# Minibinder variants against the molybdopterin synthase catalytic subunit

This site asks a binder to cover exposed aromatic and aliphatic side chains while accommodating the charged residues and backbone groups among them. Burying nonpolar surface is generally favorable, but a polar group buried with it needs a partner to replace the water it loses.

The target is the molybdopterin synthase catalytic subunit from Pseudomonadota, and the binder is a 63-residue minibinder. All structures and binding effects here are computed rather than measured.

Target sequence: MIRIQEQDFDIAAELQKLRGSQSSIGAIANFVGIMRDSNNGKDVSVMTLEHYPKMAEQILEGLEQQALQRWNLIDTVIIHRVGKLTPGDNIVLIAVASKHRHDAFAACEFLIDQLKTAGPFWKQERADGDTRWVEERDSDKLASKRWQRETEETSD

Starting binder: GEEERKKYELQLHIAKNFYRIGKNAGLSVELTLDDARDYARIKGLSEKDFQEIKKLYYEIKAQ

Predicted complex (target, then binder):
């Protein structure tokens, strides 16, 4: 399930919904992205997340389907916020339910890494009285490339 | 000027992000640029401004 929204989300309620009444779930792994008060050594007061709605749902659904194809998953949820955020705000919830912990952890990490590089969101930060566009970090590129190589090996 | 610099930074930002997203999502160049044009319009950029975005997009692609 994919949701893109301005409003905050209730982490506990979403995890409870993901679990539901499914007795076959043996593991849930999750990640909560939270806005920090600093980035690249600068104090950040506001971050605006922009997106293009026509692409955003399609891309996130594609990432979800890649995870479902690659691991034995029971269900997934991705909730990504957009619009104006301030320090301490939730940005994103990724949660994965599976029978066994390996699939849950691996798929959750895959989704985190892919979302940071392929995600259809753009950051604009207001820091130290200035506004700037945030560039993709090299560490995110390397994390994403790790999954590309592994995917190619398993798809042979 | 500062206004011109900020416009160029926005144009470059759009070109970079739409190239990254379109490439990673497997979208055609045509579809990606159509979406970038619409996004640029939403951000208040003119068609002339979008032609610069398109130029930057192809420069990024060629790297």
């Amino acid at each position: 399930m994919i949701r893109i929204q301005e409003q905050d989300f209730d982490i506990a309620a979403e995890l409870q919904k993901l679990r539901g009444s499914q007795s076959s779930i043996g593991a849930i792994a999750n990640f909560v992205g939270i806005m920090r008060d600093s980035n690249n050594g600068k104090d950040v007061s506001v971050m605006t997340l922009e997106h293009y709605p026509k692409m955003a749902e399609q891309i996130l659904e594609g990432l979800e389907q890649q995870a479902l194809q690659r691991w034995n998953l029971i269900d997934t949820v991705i909730i990504h916020r957009v619009g104006k955020l301030t320090p301490g705000d939730n940005i994103v919830l990724i949660a994965v339910a599976s029978k066994h912990r390996h699939d849950a952890f691996a798929a959750c990490e895959f989704l985190i890494d892919q979302l940071k590089t392929a995600g259809p969101f753009w950051k604009q930060e207001r820091a130290d009285g200035d506004t700037r566009w945030v560039e993709e970090r090299d560490s995110d590129k390397l994390a994403s490339k790790r999954w590309q190589r592994e995917t190619e090996e398993t798809s042979d | 000027g500062e206004e011109e610099r900020k416009k160029y930074e926005l144009q470059l930002h759009i070109a970079k992000n739409f190239y990254r997203i379109g490439k990673n999502a497997g979208l055609s160049v045509e579809l990606t640029l159509d979406d970038a044009r619409d996004y640029a319009r939403i951000k208040g950029l003119s068609e002339k401004d979008f032609q610069e975005i398109k130029k930057l997009y192809y420069e990024i692609k060629a790297q």

Each variant is made from, and compared with, the best design so far, called the reference. The first reference is the starting binder, which has no reliable predicted pose. Binder residues discussed here are numbered below 50, and target residues from 50 up.

## Helix 1 and the adjoining loop

E9D shortens an acid on binder helix 1, and N17L makes an amide position nonpolar. Neither original residue has assignable contacts. Introduced into the reference, the pair produces essentially no change in predicted binding. The pose remains uncertain, leaving no contacts to interpret, and neither substitution is kept.

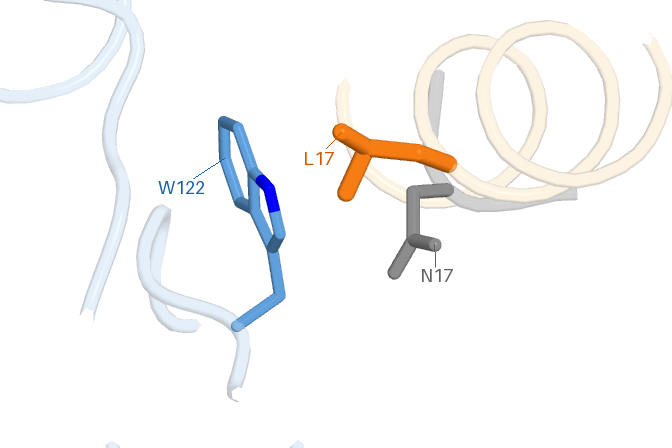
N17L with target Trp122; close-ups show the old side chain in gray, the new one in orange and target residues in blue. Dashes in these pictures mark polar contacts in a single prediction; the text goes by what most predictions agree on, which may be fewer bonds.

Consider I21N in helix 1 and L27F in the loop, again with no earlier contacts to compare. They greatly help predicted binding, and this variant becomes the reference. Asn21 lies against target Met55, Ile59 and Pro120 and hydrogen-bonds to Trp122, while Phe27 rests on Met55 and Gln58. A directional bond and a broader nonpolar surface may together settle the pose.

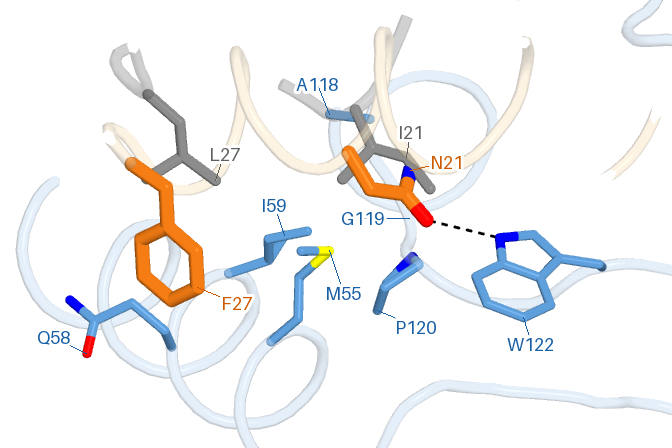
I21N and L27F with target Met55, Gln58, Ile59, Pro120 and Trp122.

F18M replaces a ring that touches target Tyr52, Met55 and Trp122, and N24L replaces an amide lying against Ile59 and Ala118. The pair sharply weakens predicted binding. The binder can no longer be placed reliably, and the loss cannot be assigned to either substitution.

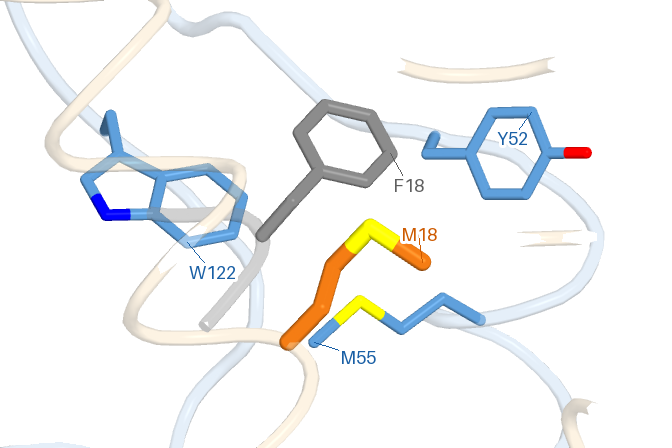
F18M with target Tyr52, Met55 and Trp122.

## The surface around target Met55

F18I removes the same ring, while D35W enlarges a helix 2 residue that touches only target Tyr52. When both are applied, binding is expected to strengthen greatly, and both are carried forward. Ile18 retains only Met55, but Trp35 spans Tyr52, Lys54, Met55 and Gln58, plausibly outweighing that loss. Elsewhere, binder Lys16 gains a salt bridge to Glu135 and Ile42 meets Tyr52, while Arg20 releases the Thr117 backbone, Asn21 leaves Ile59 and Phe27 leaves Met55.

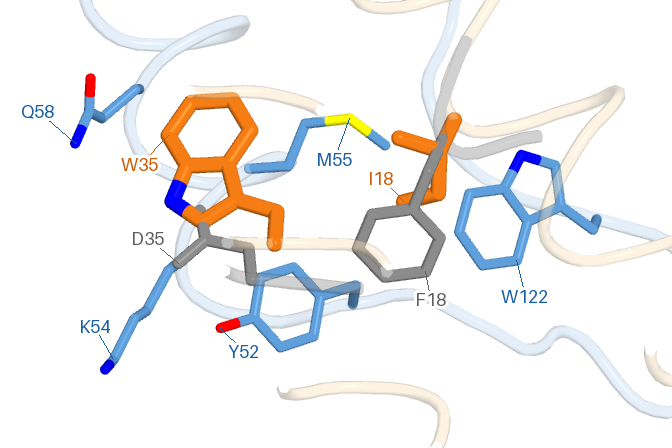
D35W and F18I with target Tyr52, Lys54, Met55, Gln58 and Trp122.

N21D charges an amide that touches target Met55 and Pro120 and hydrogen-bonds to Trp122 and the Ala118 backbone. F27Y adds a hydroxyl to the ring on Gln58 and Ile59. Computed scoring places the pair far below the reference. Asp21 loses the backbone bond, and Tyr27 trades its packing for a hydrogen bond to Gln58. Aspartate lacks the amide's donor and is costly to bury, which may compound the lost packing.

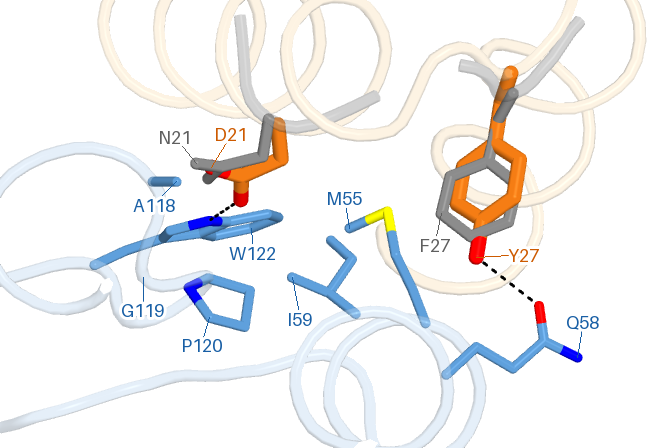
N21D and F27Y with target Met55, Gln58, Ile59, Ala118 and Trp122.

N21D is next paired with K16R, which replaces the lysine bridging to target Glu135. In the modelled complex, this variant binds far less favorably than the reference and has no dependable pose. Two losses sharing Asp21 suggest that the position prefers a neutral amide, though neither isolates it.

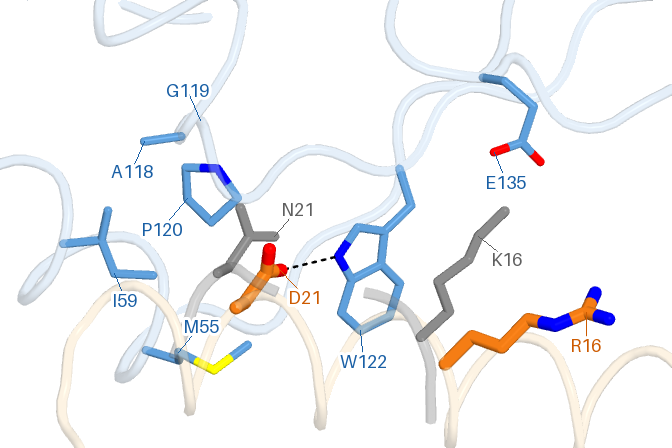
N21D and K16R with target Met55, Pro120, Trp122 and Glu135.

W35M removes the indole covering target Tyr52, Lys54, Met55 and Gln58, and I42Q replaces another contact with Tyr52. Introduced into the reference, they produce a large predicted loss in binding. Met35 misses Gln58, and Gln42 finds no lasting partner. Binder Leu10 gains Trp133, and Asn21 and Asn24 gain Ile59, but the Lys16 salt bridge and both Asn21 hydrogen bonds disappear. Reduced packing on helix 2 may unsettle helix 1.

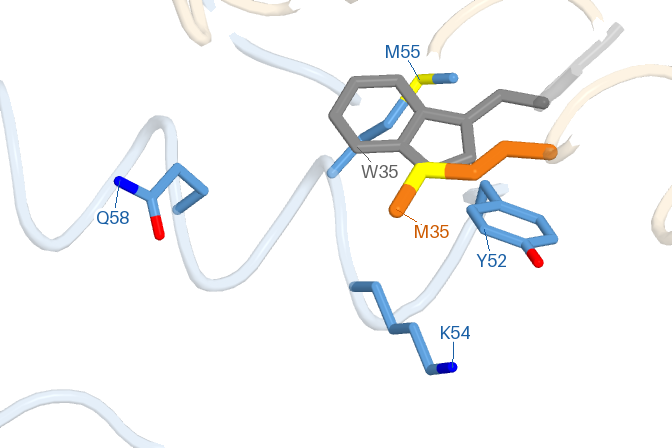
W35M with target Tyr52, Lys54, Met55 and Gln58.

## The acidic edge at target Asp130 and Glu135

Take E2H, which removes an acid near target Asp130, and K16L, which removes the partner of Glu135. They badly hurt predicted binding, and no clear pose remains. Any relief of repulsion at position 2 is apparently outweighed, perhaps by the loss of positive charge at 16.

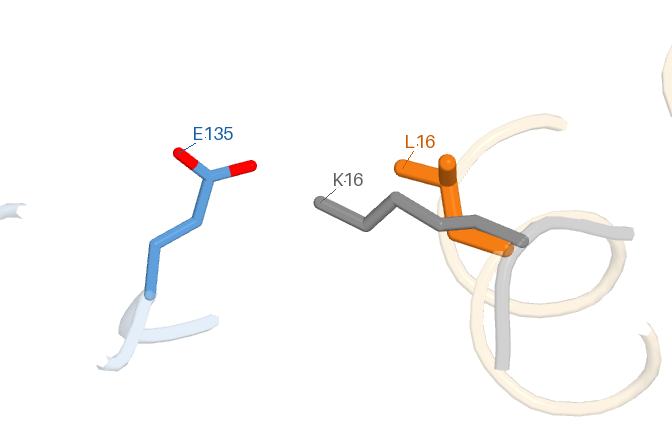
K16L with target Glu135, the variant laid onto the earlier design's pose.

K6R and K16R conserve the charge of two lysines, one grazing target Asp130 and the other paired with Glu135. The substitutions weaken predicted binding. Arg6 has no persistent contact, but Arg16 keeps the salt bridge. Binder Arg20 gains a bond to the Thr117 backbone, and Asn21 exchanges Pro120 for Ile59 and a bond to the Gly119 backbone. These contacts do not readily explain the loss.

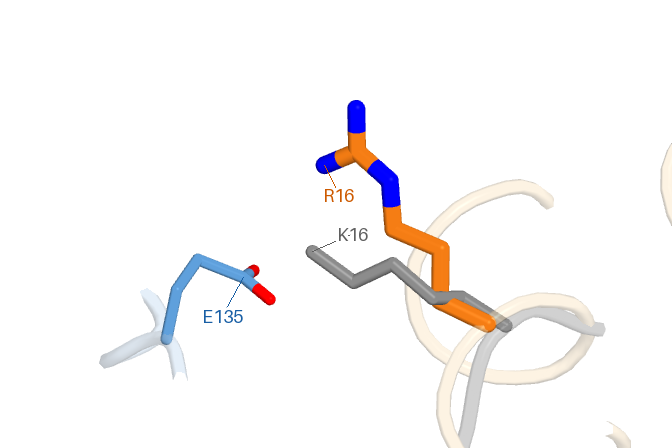
K16R with target Glu135.

K6H and K16H replace the same lysines with shorter, mostly neutral rings. When they are applied, binding is expected to weaken greatly. The pose shifts, neither histidine holds a contact, and binder Asn21 leaves Pro120. Less positive charge beside the target's acids may contribute.

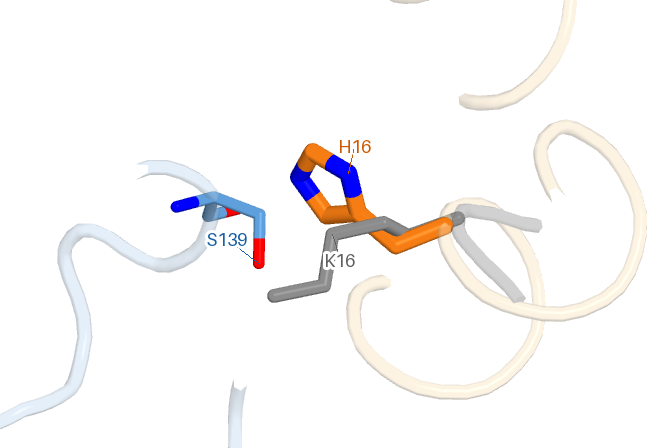
K16H with target Ser139, the old binder laid onto the new pose.

## The two helices along target Tyr52 and Trp122

W35L removes the indole spanning target Tyr52, Lys54, Met55 and Gln58, and Y39L removes a ring lying on Tyr52 and Trp122. Scoring puts predicted binding far below the reference, with no trustworthy pose. Leucines are hydrophobic but probably too small to replace both broad aromatic faces.

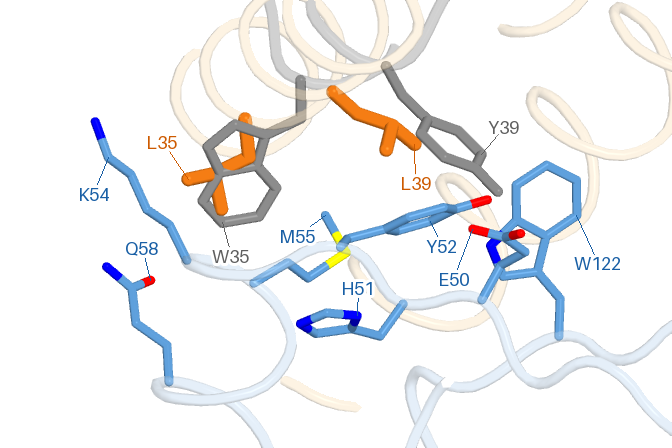
W35L and Y39L with target Tyr52, Lys54, Met55, Gln58 and Trp122.

N24E and T32V alter two binder residues that have no regular target partner in the reference. In simulations, the variant binds far less favorably and its placement becomes uncertain. Lost contacts cannot explain this, although the added negative charge could play a part.

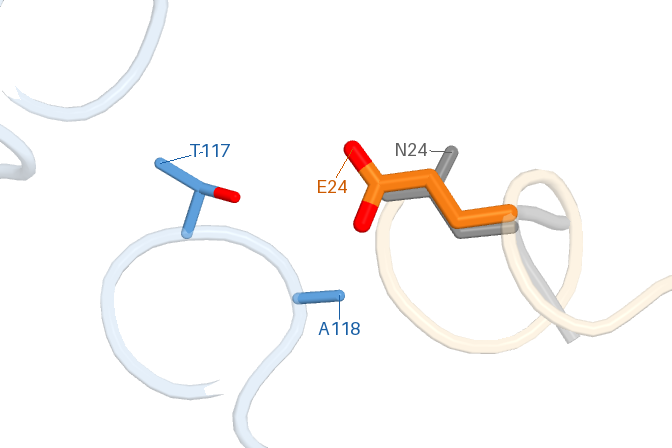
N24E with target Thr117 and Ala118.

N24E returns with N21Q, which lengthens the amide bonded to target Trp122 and the Ala118 backbone. Introduced into the reference, they produce a large loss in computed binding and leave the pose unresolved. Glutamine may overshoot the bonding geometry, but Glu24 could also be responsible.

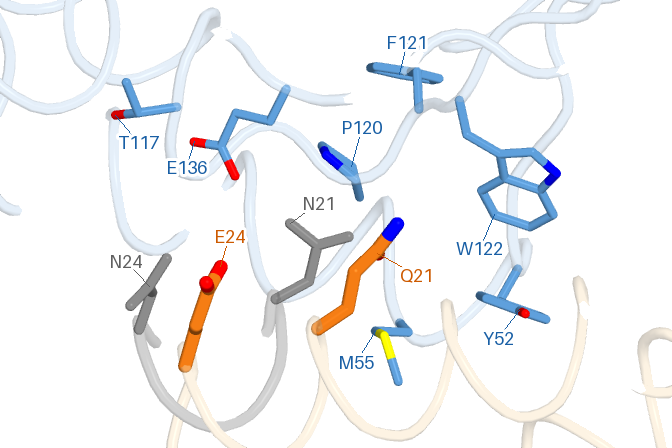
N21Q and N24E with target Met55, Thr117, Pro120 and Trp122.

Now consider N21Q with K6E, which reverses the charge that brushes target Asp130. The pair hurts predicted binding severely, again without a defined pose. This fits a length requirement at position 21, though repulsion between Glu6 and Asp130 is another possibility.

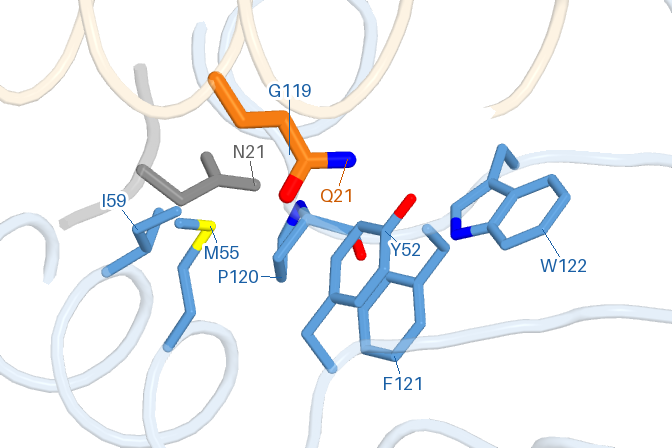
N21Q with target Met55, Ile59, Pro120 and Trp122.

L10F enlarges a residue with no consistent target contact, and N17D charges one that rests on Trp122. Together they greatly weaken modelled binding, and no credible pose emerges. A carboxylate may be poorly suited to the indole surface, or the larger Phe10 may interfere.

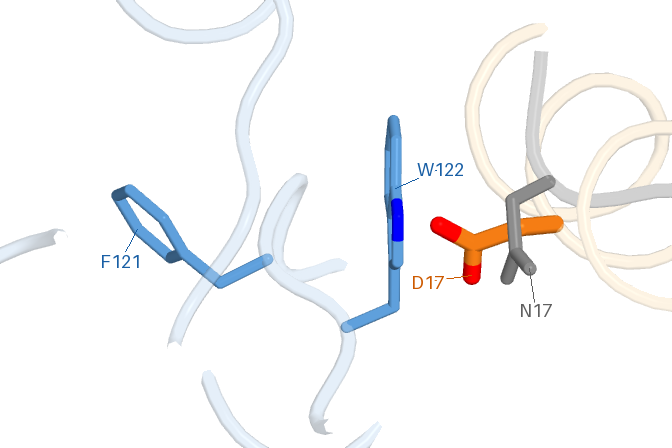
N17D with target Phe121 and Trp122.

E2H again removes the acid near target Asp130, this time with D38V. Binder Asp38 touches and hydrogen-bonds to Tyr52 and forms a salt bridge with Lys54. When both substitutions are applied, predicted binding falls steeply and the pose is uncertain. Valine can make neither polar interaction, a plausible cause, although both variants carrying His2 fare poorly.

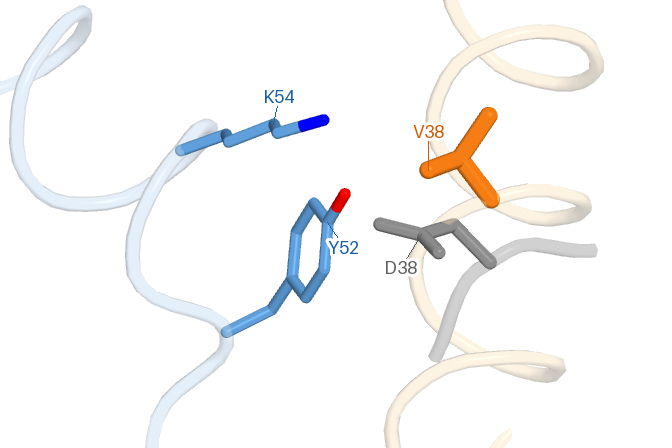
D38V with target Tyr52 and Lys54, the variant laid onto the earlier design's pose.

H13F replaces an imidazole lying against target Trp122 and Trp133, and I18F restores a ring where isoleucine reaches only Met55. Computed scoring places this variant above the reference, which it replaces. Phe13 touches both tryptophans, and Phe18 reaches Tyr52, Met55 and Trp122. Binder Arg20 bonds to the Thr117 backbone, and Asn21 gains Ile59 and a bond to the Gly119 backbone. Fuller aromatic packing probably helps. Ile42 leaves Tyr52 and the Lys16 salt bridge disappears, so neither contact appears essential.

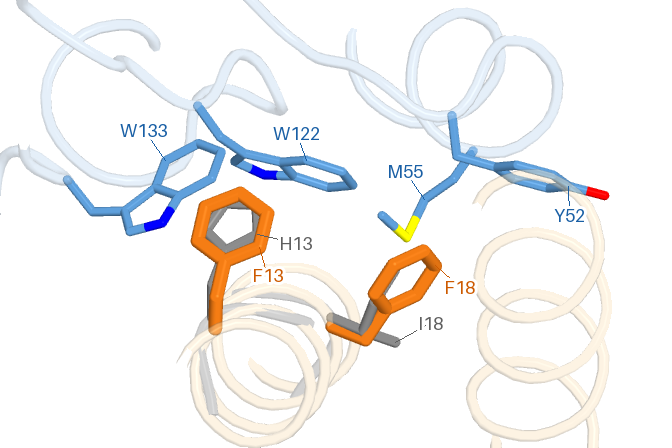
I18F and H13F with target Tyr52, Met55, Trp122 and Trp133.

R20M removes the side chain bonded to the target's Thr117 backbone, and D38W replaces the acid that touches and hydrogen-bonds to Tyr52. In the modelled complex, the variant binds far less favorably than the reference and cannot be positioned with confidence. Lost hydrogen bonds or crowding by the indole could account for this.

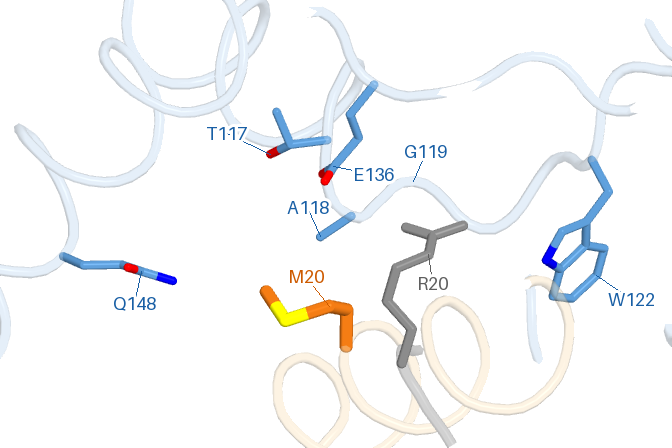
R20M with target Thr117, Ala118, Gly119 and Glu136.

N24F enlarges a residue that skims target Thr117 and Ala118. Y39W replaces a ring that lies on Tyr52 and Trp122 and hydrogen-bonds to Glu50. Introduced into the reference, they produce a predicted loss in binding. Phe24 meets target Leu63, Gln114 and Ala118. Trp39 keeps both aromatic partners and bonds to the His51 backbone, but only rests against Glu50. The extra packing may not repay the lost hydroxyl bond.

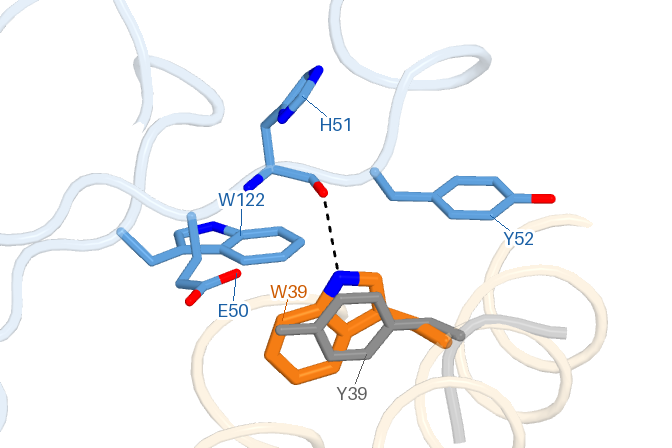
Y39W with target Glu50, His51, Tyr52 and Trp122.

## The whole interface

The best design carries H13F, I21N, L27F and D35W, with Phe18 restored. Its predicted binding is far better than the start's, and its interface is modelled with confidence.

Final binder: GEEERKKYELQLFIAKNFYRNGKNAGFSVELTLDWARDYARIKGLSEKDFQEIKKLYYEIKAQ

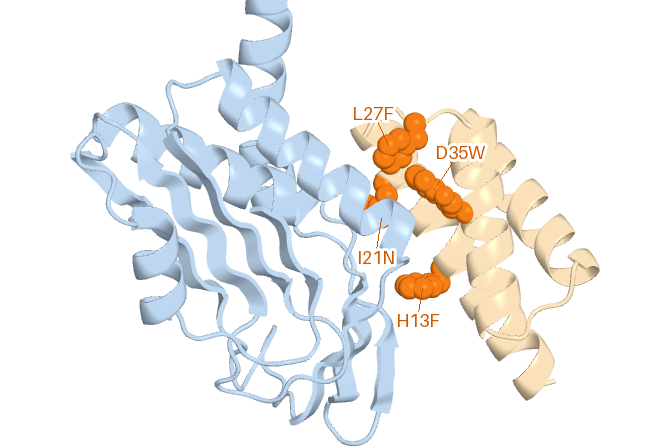
The final complex, with the target in pale blue, the binder in pale orange and side chains that differ from the start as orange spheres.

Because substitutions come in pairs, preferences at single positions are inferences. The predictions favor broad aromatic coverage: binder Phe13 on target Trp122 and Trp133, Phe18 among Tyr52, Met55 and Trp122, Phe27 on Gln58 and Ile59, Trp35 across Tyr52, Lys54, Met55 and Gln58, and Tyr39 on Tyr52 and Trp122. The smaller Asn17 and Ala25 fill in against Trp122 and Ile59, respectively.

They also favor polar groups of suitable reach among those rings. A short neutral amide at binder position 21 bonds to target Trp122 and the Gly119 backbone, Arg20 to the Thr117 backbone, and Asp38 to Tyr52, while Tyr39 and Lys43 engage Glu50. Lysines at 6 and 16 fare better than the replacements tried. The predictions argue against acids at 17, 21 or 24, a longer amide at 21, smaller nonaromatic residues at 35 and 39, and trading the hydrogen bonds at 20, 38 or 39 for hydrophobic surface.